A nanobody against the PH domain of DAPP1

The target was a fragment containing the pleckstrin homology (PH) domain of DAPP1, the dual adapter for phosphotyrosine and 3-phosphoinositides.

Target sequence: FWASLGAFLFQLGTKEGYLTKQGGLVKTWKTRWFTLHRNELKYFKDQMSPEPIRILDLTECSAVQFDYSQERVNCFCLVFPFRTFYLCAKTGVEADEWIKILRWKLSQIRKQLDQREGTIRSRSFIFK

Starting nanobody: EVQLQASGGGFVQPGGSLRLSCAASGATSDFSVRGWFRQAPGKEREFVSAILSFLPGSHYYADSVKGRFTISRDNSKNTVYLQMNSLRAEDTATYYCAWIPLEDIYSLYIYWGQGTQVTVSS

Here is the predicted structure of the unmutated complex.
């Protein structure tokens, strides 16, 4: 039970896909392969690239916000002390999904400051 | 309070199909999992499939059922389905639907429905 549940829980909060990102020094838009795993958001040149261009530590991220200021649609931003990252998804559904899972990760990071081990309890509901 | 009712189990020949349903009543949180687990006689309960409430496109499957089982949801009926195709003898088990709130993943609660029996035999 625990191994099976643990394998599933490990998949929770993971996401990957292409996003178009505004460059830091030169403000051009580049498509990158993004992976979310644990508290790390990484981006790569493409899906086949073995090394990330950058690893973003979500424990330093203060907000994930819709961004309506770009000429591009389906945009959002990640707010860090050192830089705000501007990202656009291919569809509104994908943008919404990225925002939701990233915001959920931020909420879990705040809770993780309590270093207690995870506790799993079971309940059954009987219908008669 | 959340109540889960699983149905759709039955007796089927190998290669056959069944569709399980899990209706939920009561308030479910937006940040939660709806899914299926199964337990064969003498074995521990194991994960089968799940869907996230806030990411409807996020479907998860155990390796043993990938390509054969499909999880889906009808929000208007607050019901989750498990379409089981190409059934095998080893799929014989009691299938349990579950609801897992995700507000705090470091203190999880699993709410179980009653099981529904699936028997795959000649």
């Amino acid at each position: 039970f625990w191994a099976s549940l643990g394998a599933f829980l490990f998949q929770l909060g993971t996401k990957e896909g292409y996003l178009t990102k505004q460059g830091g020094l030169v403000k051009t838009w580049k498509t990158r392969w993004f992976t979310l795993h644990r508290n790390e958001l990484k981006y790569f040149k493409d899906q086949m690239s073995p090394e990330p261009i950058r690893i973003l530590d979500l424990t330093e991220c203060s907000a994930v916000q819709f961004d309506y200021s770009q000429e591009r649609v389906n945009c959002f931003c990640l707010v860090f002390p050192f830089r705000t990252f501007y990202l656009c998804a291919k569809t509104g559904v994908e943008a919404d999904e990225w925002i939701k899972i990233l915001r959920w990760k931020l909420s879990q990071i705040r809770k993780q400051l309590d270093q207690r081990e995870g506790t799993i309890r079971s309940r059954s509901f009987i219908f008669k | 309070e959340v109540q889960l009712q699983a149905s759709g189990g039955g007796f089927v020949q190998p290669g056959g199909s069944l569709r399980l349903s899990c209706a939920a009543s009561g308030a479910t949180s937006d940040f939660s999992v709806r899914g299926w687990f199964r337990q064969a006689p003498g074995k521990e309960r194991e994960f089968v499939s799940a869907i996230l409430s806030f990411l409807p496109g996020s479907h998860y499957y155990a390796d043993s059922v990938k390509g054969r089982f499909t999880i889906s949801r009808d929000n208007s009926k607050n019901t989750v389905y498990l379409q089981m195709n190409s059934l095998r003898a080893e799929d014989t088990a009691t299938y349990y639907c579950a609801w897992i709130p995700l507000e705090d993943i470091y203190s999880l609660y699993i709410y179980w429905g009653q099981g529904t029996q699936v028997t795959v035999s000649s």

The site spanned two helices and the target's tail. The N-terminal helix presented hydrophobic L5, F8, L9 and L12, while the C-terminal helix mixed I101 and W104 with polar K100, Q108, K111 and Q112. The nanobody met this surface with all three CDR loops and part of its framework. Numbering is sequential along each chain and follows no antibody scheme.

Every structure and outcome here came from computation, and none was measured. Each mutant was built on the best design so far, the incumbent, and compared with it. Below, residues belong to the nanobody unless marked as the target's.

1. The mutant carrying F31W, F54A, D104N and S107N outperformed the starting design in silico by a wide margin. In CDR1, F31 had met only target W104, whereas W31 spread across target K100, I101 and W104. F54 in CDR2 had covered that same patch, and A54 merely grazed target K100. The larger indole may have suited space vacated by the phenyl ring, although no substitution was tested alone. In CDR3, N104 stayed against target K111 and N107 remained peripheral. All four substitutions passed into the new incumbent.

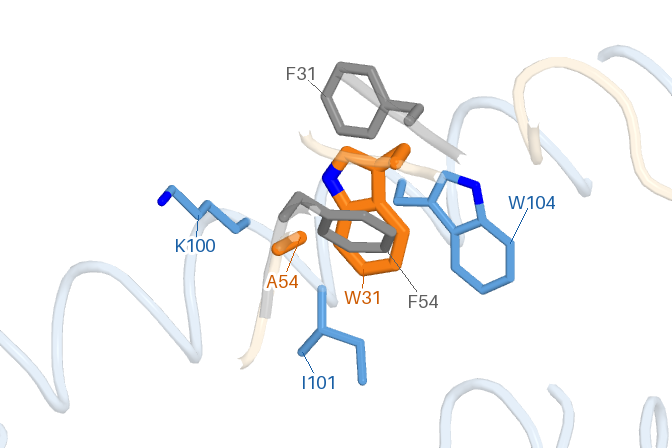
F31W and F54A beside target K100, I101 and W104, with old side chains in gray, new ones in orange and target residues in blue. These views use one predicted model apiece and draw its polar contacts as dashes; a bond that most other predictions lack is treated as absent in the text.

2. With W31F, R34S, N104D and N107S, the design underperformed in silico. The nanobody moved on the target, and F31 kept target I101 and W104 but lost K100. Position 34 made no lasting contact in either form, and D104 still met target K111. Since A54 remained, a small residue there was apparently insufficient in this setting.

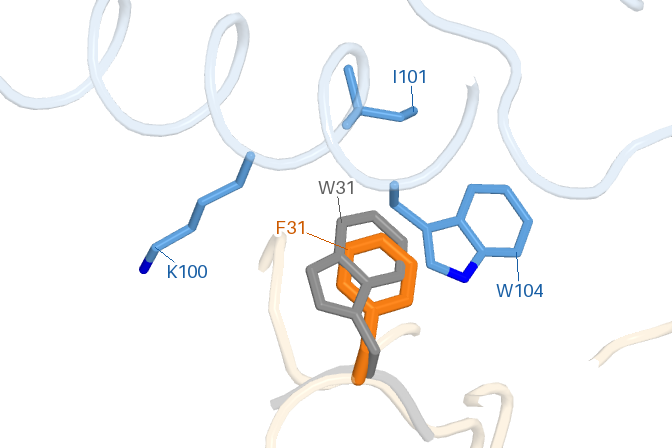
W31F with target K100, I101 and W104.

3. V33I, L52A and L102V together underperformed heavily in silico. I33 in CDR1 added target L12 to its contact with F8, while position 52 in CDR2 stayed marginal. V102 in CDR3 retained the backbone hydrogen bond to target W104 but lost leucine's packing against it. W31 also lost target I101, and L55 lost target E97. Redistributing bulk may have disturbed the fit across the helices.

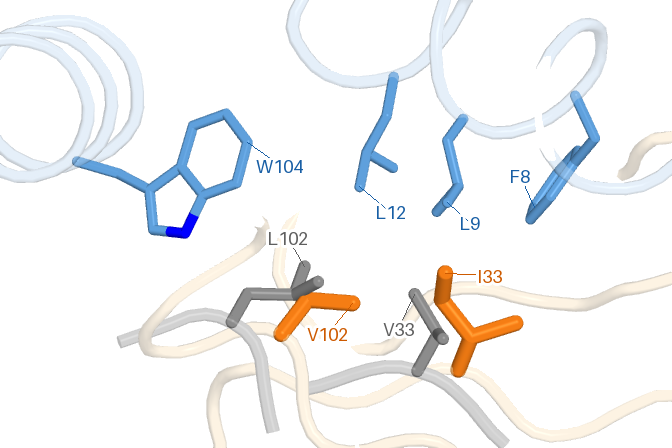
L102V and V33I with target F8, L9, L12 and W104.

4. The combination of W31F, A54F, L108P and Y109P fell far below the incumbent in silico. In an altered pose, the two phenylalanines shared the patch that W31 had covered. In CDR3, L108 had formed backbone hydrogen bonds with target T119 and R121, and Y109 had hydrogen-bonded to target R121. Those bonds vanished, leaving P108 against target L9 and P109 disengaged. Proline lacks an amide hydrogen, which plausibly hindered pairing with the tail.

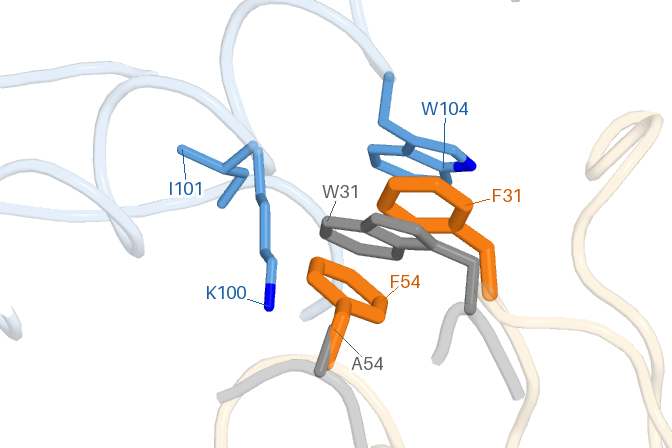
W31F and A54F with target K100, I101 and W104.

5. Introducing L52Y, E103L and Y111I produced a mutant that greatly underperformed in silico. Y52 made fuller contact with target L12, and L103 preserved the backbone hydrogen bonds to target Q108 and K111. At the end of CDR3, however, I111 lost tyrosine's contact with target F125. That loss, crowding at 52, or a hydrocarbon replacing an acid near a lysine could each have contributed.

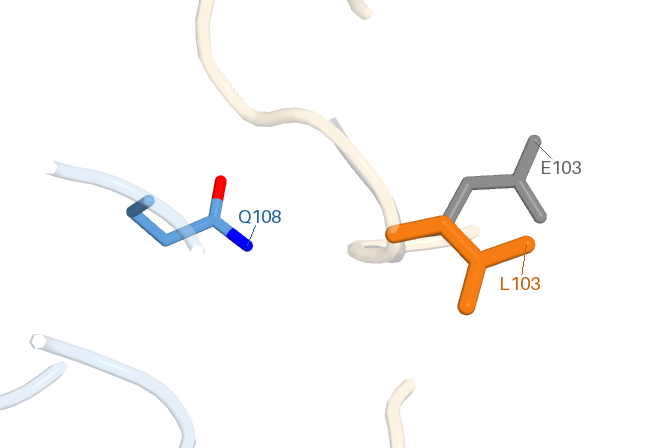
E103L with target Q108.

6. A mutant bearing E103D, Y106S, N107R and Y109P underperformed the incumbent in silico. Y106 in CDR3 had lain along target Q108, K111, Q112 and Q115, hydrogen-bonding to Q112, whereas the short S106 only brushed target Q115. Neither R107 nor P109 held a contact, and the binding geometry changed. D103 kept its backbone bonds, making the missing tyrosines the likelier cause.

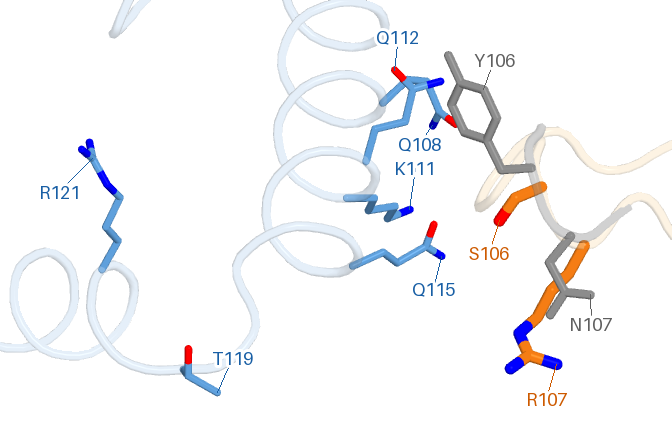
Y106S and N107R with target Q108, K111, Q112, Q115, T119 and R121.

7. L52P, L102V, Y109K and I110F led to marked underperformance in silico. The nanobody settled differently: P52 and V102 met target W104 instead of L12, and W31 slid from target K100 and I101 toward S107 and K111. F110 reached target L5 but lost the backbone pairing with target R121 and R123. K109 made no sustained contact, perhaps because a cation was ill-suited to those arginines.

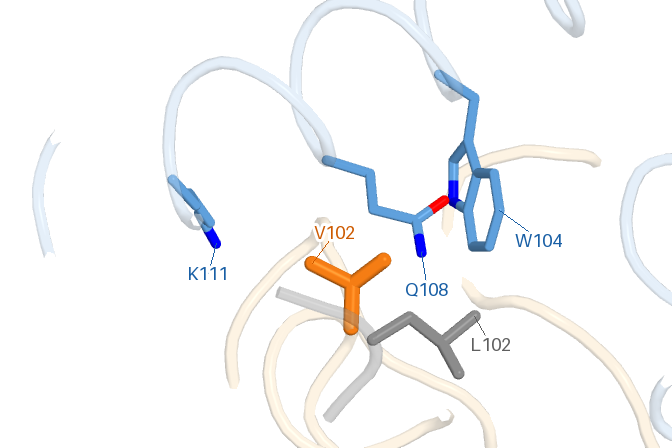
L102V with target W104, Q108 and K111, the old binder superimposed on the new pose.

8. The next mutant, with L55V, L102Y and Y106H, also underperformed by a wide margin in silico. Y102 left target L12 and W104 and hydrogen-bonded to target S107, while H106 retained only target Q112. As the complex rearranged, V55 in CDR2 took over target K100 and I101 from W31. The new hydrogen bonds evidently did not compensate, and tyrosine may have been too large for leucine's place between the helices.

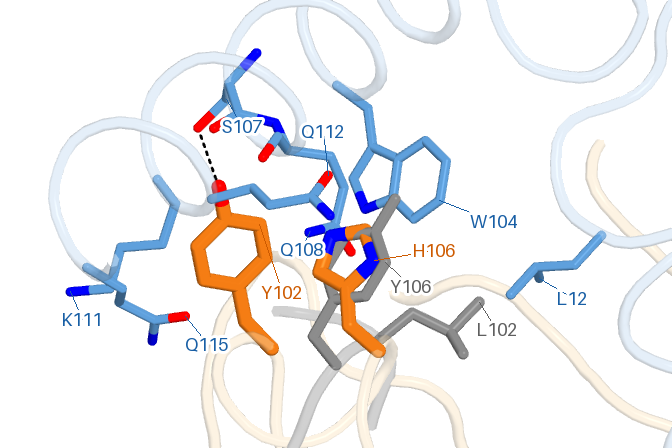
Y106H and L102Y with target L12, W104, S107, Q108, K111, Q112 and Q115.

9. W31F, A54F, N104D and Y109P yielded a large deficit in silico. The nanobody was again displaced, with F31 against target K100 and W104 and F54 against target I101. D104 stayed by target K111, but P109 gave up target R121 and R123. This mutant kept L108, so proline at 108 was not needed for a loss on the scale of mutant 4.

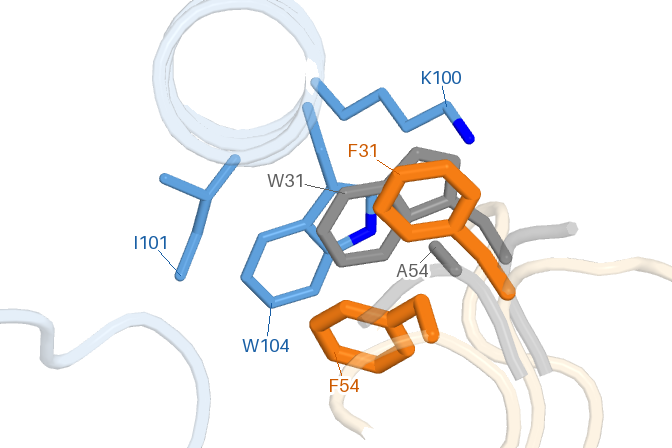
W31F and A54F with target K100, I101 and W104.

10. Combining D30E, W31Y, A54F and Y109P gave a design that underperformed in silico. In a changed orientation, E30 in CDR1 just reached target K100, and Y31 hydrogen-bonded to that residue's backbone. F54 covered target K100, I101 and W104, but L55 lost target I101 and P109 was again detached. The deficit was smaller than in mutants 4 and 9, possibly owing to the added polar contact.

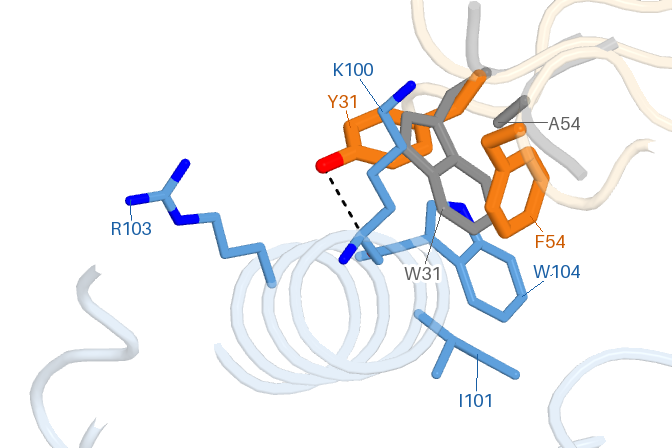
W31Y and A54F with target K100, I101, R103 and W104.

11. The mutant with V33A, P101N and E103D outperformed the incumbent in silico. A33 still met target F8, position 101 in CDR3 remained out of contact, and D103 kept the backbone bonds to target Q108 and K111. A54 gained a backbone hydrogen bond to target K100, while F37 lost target L5 and L102 stopped packing against target W104. The contacts did not clearly explain the gain, though removing proline may have relaxed the loop. All three substitutions were carried forward in the new incumbent.

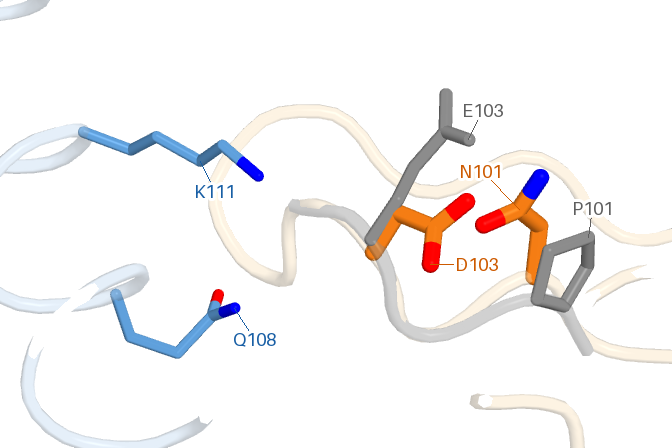
E103D and P101N with target Q108 and K111.

12. Against this incumbent, I100V, Y106L and Y109F underperformed severely in silico. V100 in CDR3 lost a faint contact with target F8. L106 touched target Q112 and Q115 but gave up target Q108 and K111, and it had no hydroxyl for bonding to Q112. F109 lost target R123. Purely nonpolar side chains seemed a poor match for these polar partners.

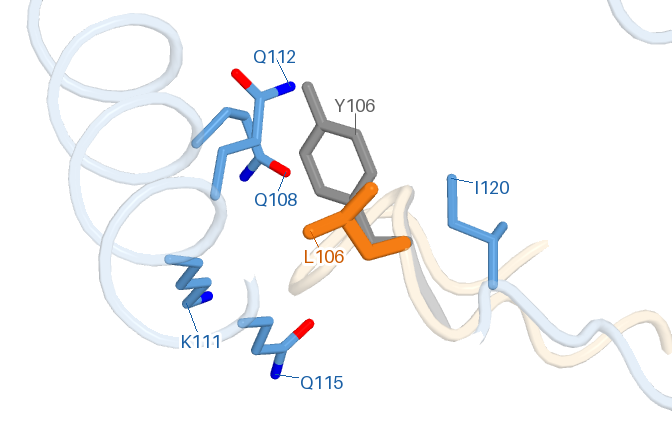
Y106L with target Q108, K111, Q112, Q115 and I120.

13. With D103T, N104G, N107W and Y109S, all in CDR3, the mutant greatly underperformed in silico. No reliable arrangement of the complex emerged, so new contacts could not be assigned. In the incumbent, D103 had bonded to target Q108 and K111, N104 had met target K111, and Y109 had met target R123. A flexible glycine and a bulky tryptophan may have unsettled the loop.

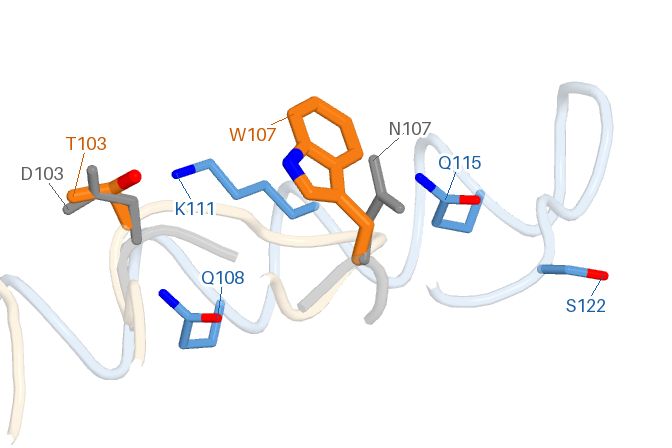
N107W and D103T with target Q108, K111, Q115 and S122, the mutant superimposed on the earlier design's pose.

14. W31F, A33V, L108A and I110A left the design far behind the incumbent in silico. F31 held only target W104, and V33 still met target F8. A108 lost leucine's contact with target L5 and skimmed the tail, where A110 met target F125. Framework E1 gained a salt bridge to target K128, and F37 recovered target L5, but these gains apparently could not offset the smaller hydrophobic side chains.

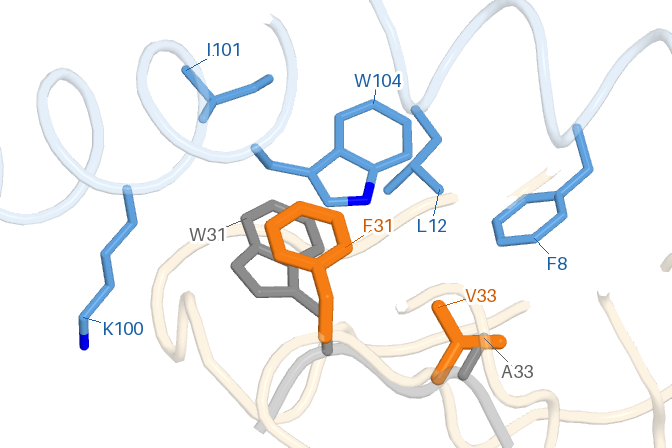
W31F and A33V with target F8, L12, K100, I101 and W104.

15. The set L55I, I105M and Y106F underperformed in silico. I55 kept target E97 but lost I101, while M105 in CDR3 preserved isoleucine's contacts and added target L9. F106 lay along the helix much as tyrosine had, without the hydrogen bond to target Q112. The result was consistent with a useful role for the hydroxyl, although the other substitutions clouded that inference.

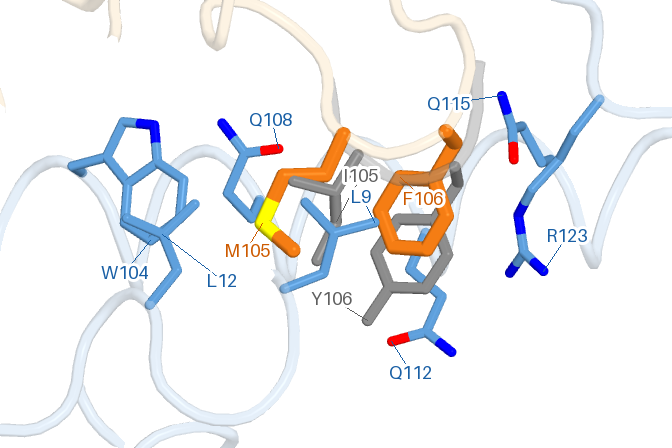
Y106F and I105M with target L9, L12, W104, Q108, Q112, Q115 and R123.

16. A mutant containing L52V, L55S and L108P likewise underperformed in silico. V52 moved from target L12 to F8, and P108 from target L5 to L9. The small, polar S55 lost target E97 and I101, and the neighboring A54 lost its backbone bond to target K100. CDR2 thus appeared to loosen its hold on the C-terminal helix.

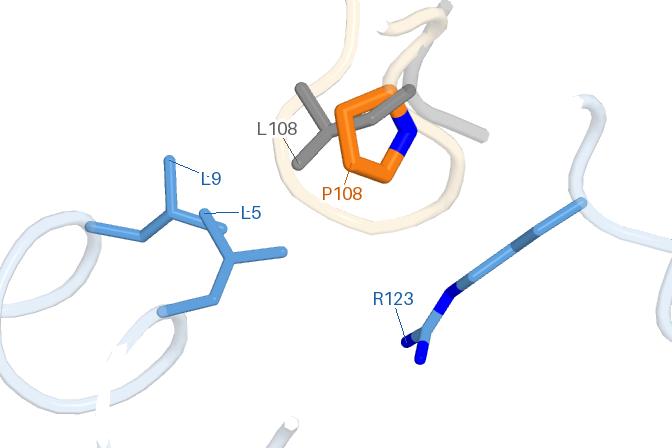
L108P with target L5, L9 and R123.

17. Y106R, L108V and Y109F underperformed the incumbent substantially in silico. R106 retained only a contact with target Q112, without the hydrogen bond, and brought positive charge near target K111. V108 exchanged target L5 for L9. F109 still met target R123, so the visible losses lay at 106 and 108.

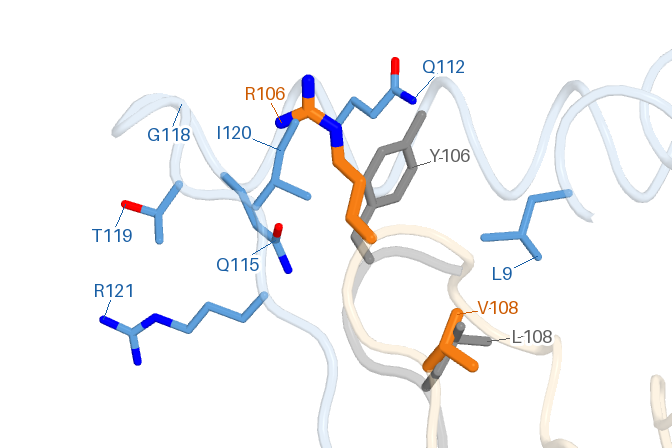
Y106R and L108V with target L9, Q112, Q115, G118, T119, I120 and R121.

The best design overall was mutant 11, which far outperformed the start in silico and had a confidently predicted interface. It carried F31W, V33A, F54A, P101N, E103D, D104N and S107N.

Final nanobody: EVQLQASGGGFVQPGGSLRLSCAASGATSDWSARGWFRQAPGKEREFVSAILSALPGSHYYADSVKGRFTISRDNSKNTVYLQMNSLRAEDTATYYCAWINLDNIYNLYIYWGQGTQVTVSS

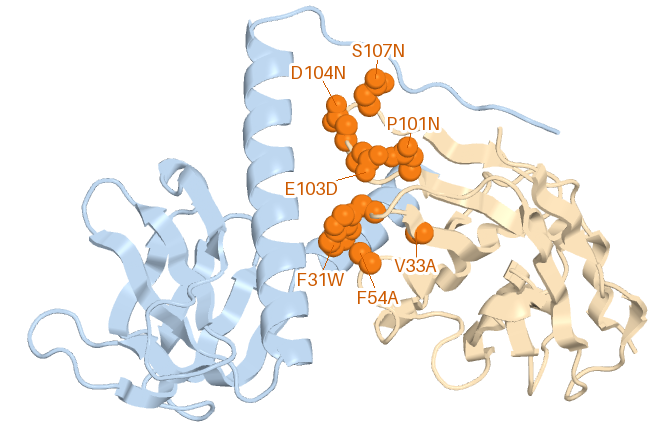
The whole final complex, with the target in pale blue, the nanobody in pale orange and side chains that differ from the start as orange spheres.

The predictions favored a nanobody that covered both helices, though every substitution was judged in combination with others. On the C-terminal helix, they favored tryptophan at 31 over target K100, I101 and W104, accompanied by alanine at 54 and leucine at 55. Further along, CDR3 anchored its backbone through positions 102, 103 and 105, while tyrosine at 106 offered both a broad ring and a hydrogen bond to target Q112.

On the N-terminal helix, the preferred design placed leucines at 52 and 102 against target L12, leucine at 108 against target L5, and a small residue at 33 by target F8. The framework aromatics F37, F47, Y60 and W112, never varied, completed this hydrophobic face, and Y109 lay against target R123 in the tail.

The predictions disfavored combinations that shrank W31, restored phenylalanine at 54, replaced Y106 or Y109, altered the leucines at 52, 55, 102 or 108, or put proline where CDR3 ran alongside the tail. An added hydrogen bond or salt bridge did not rescue the modelled interface when established contacts were lost with it.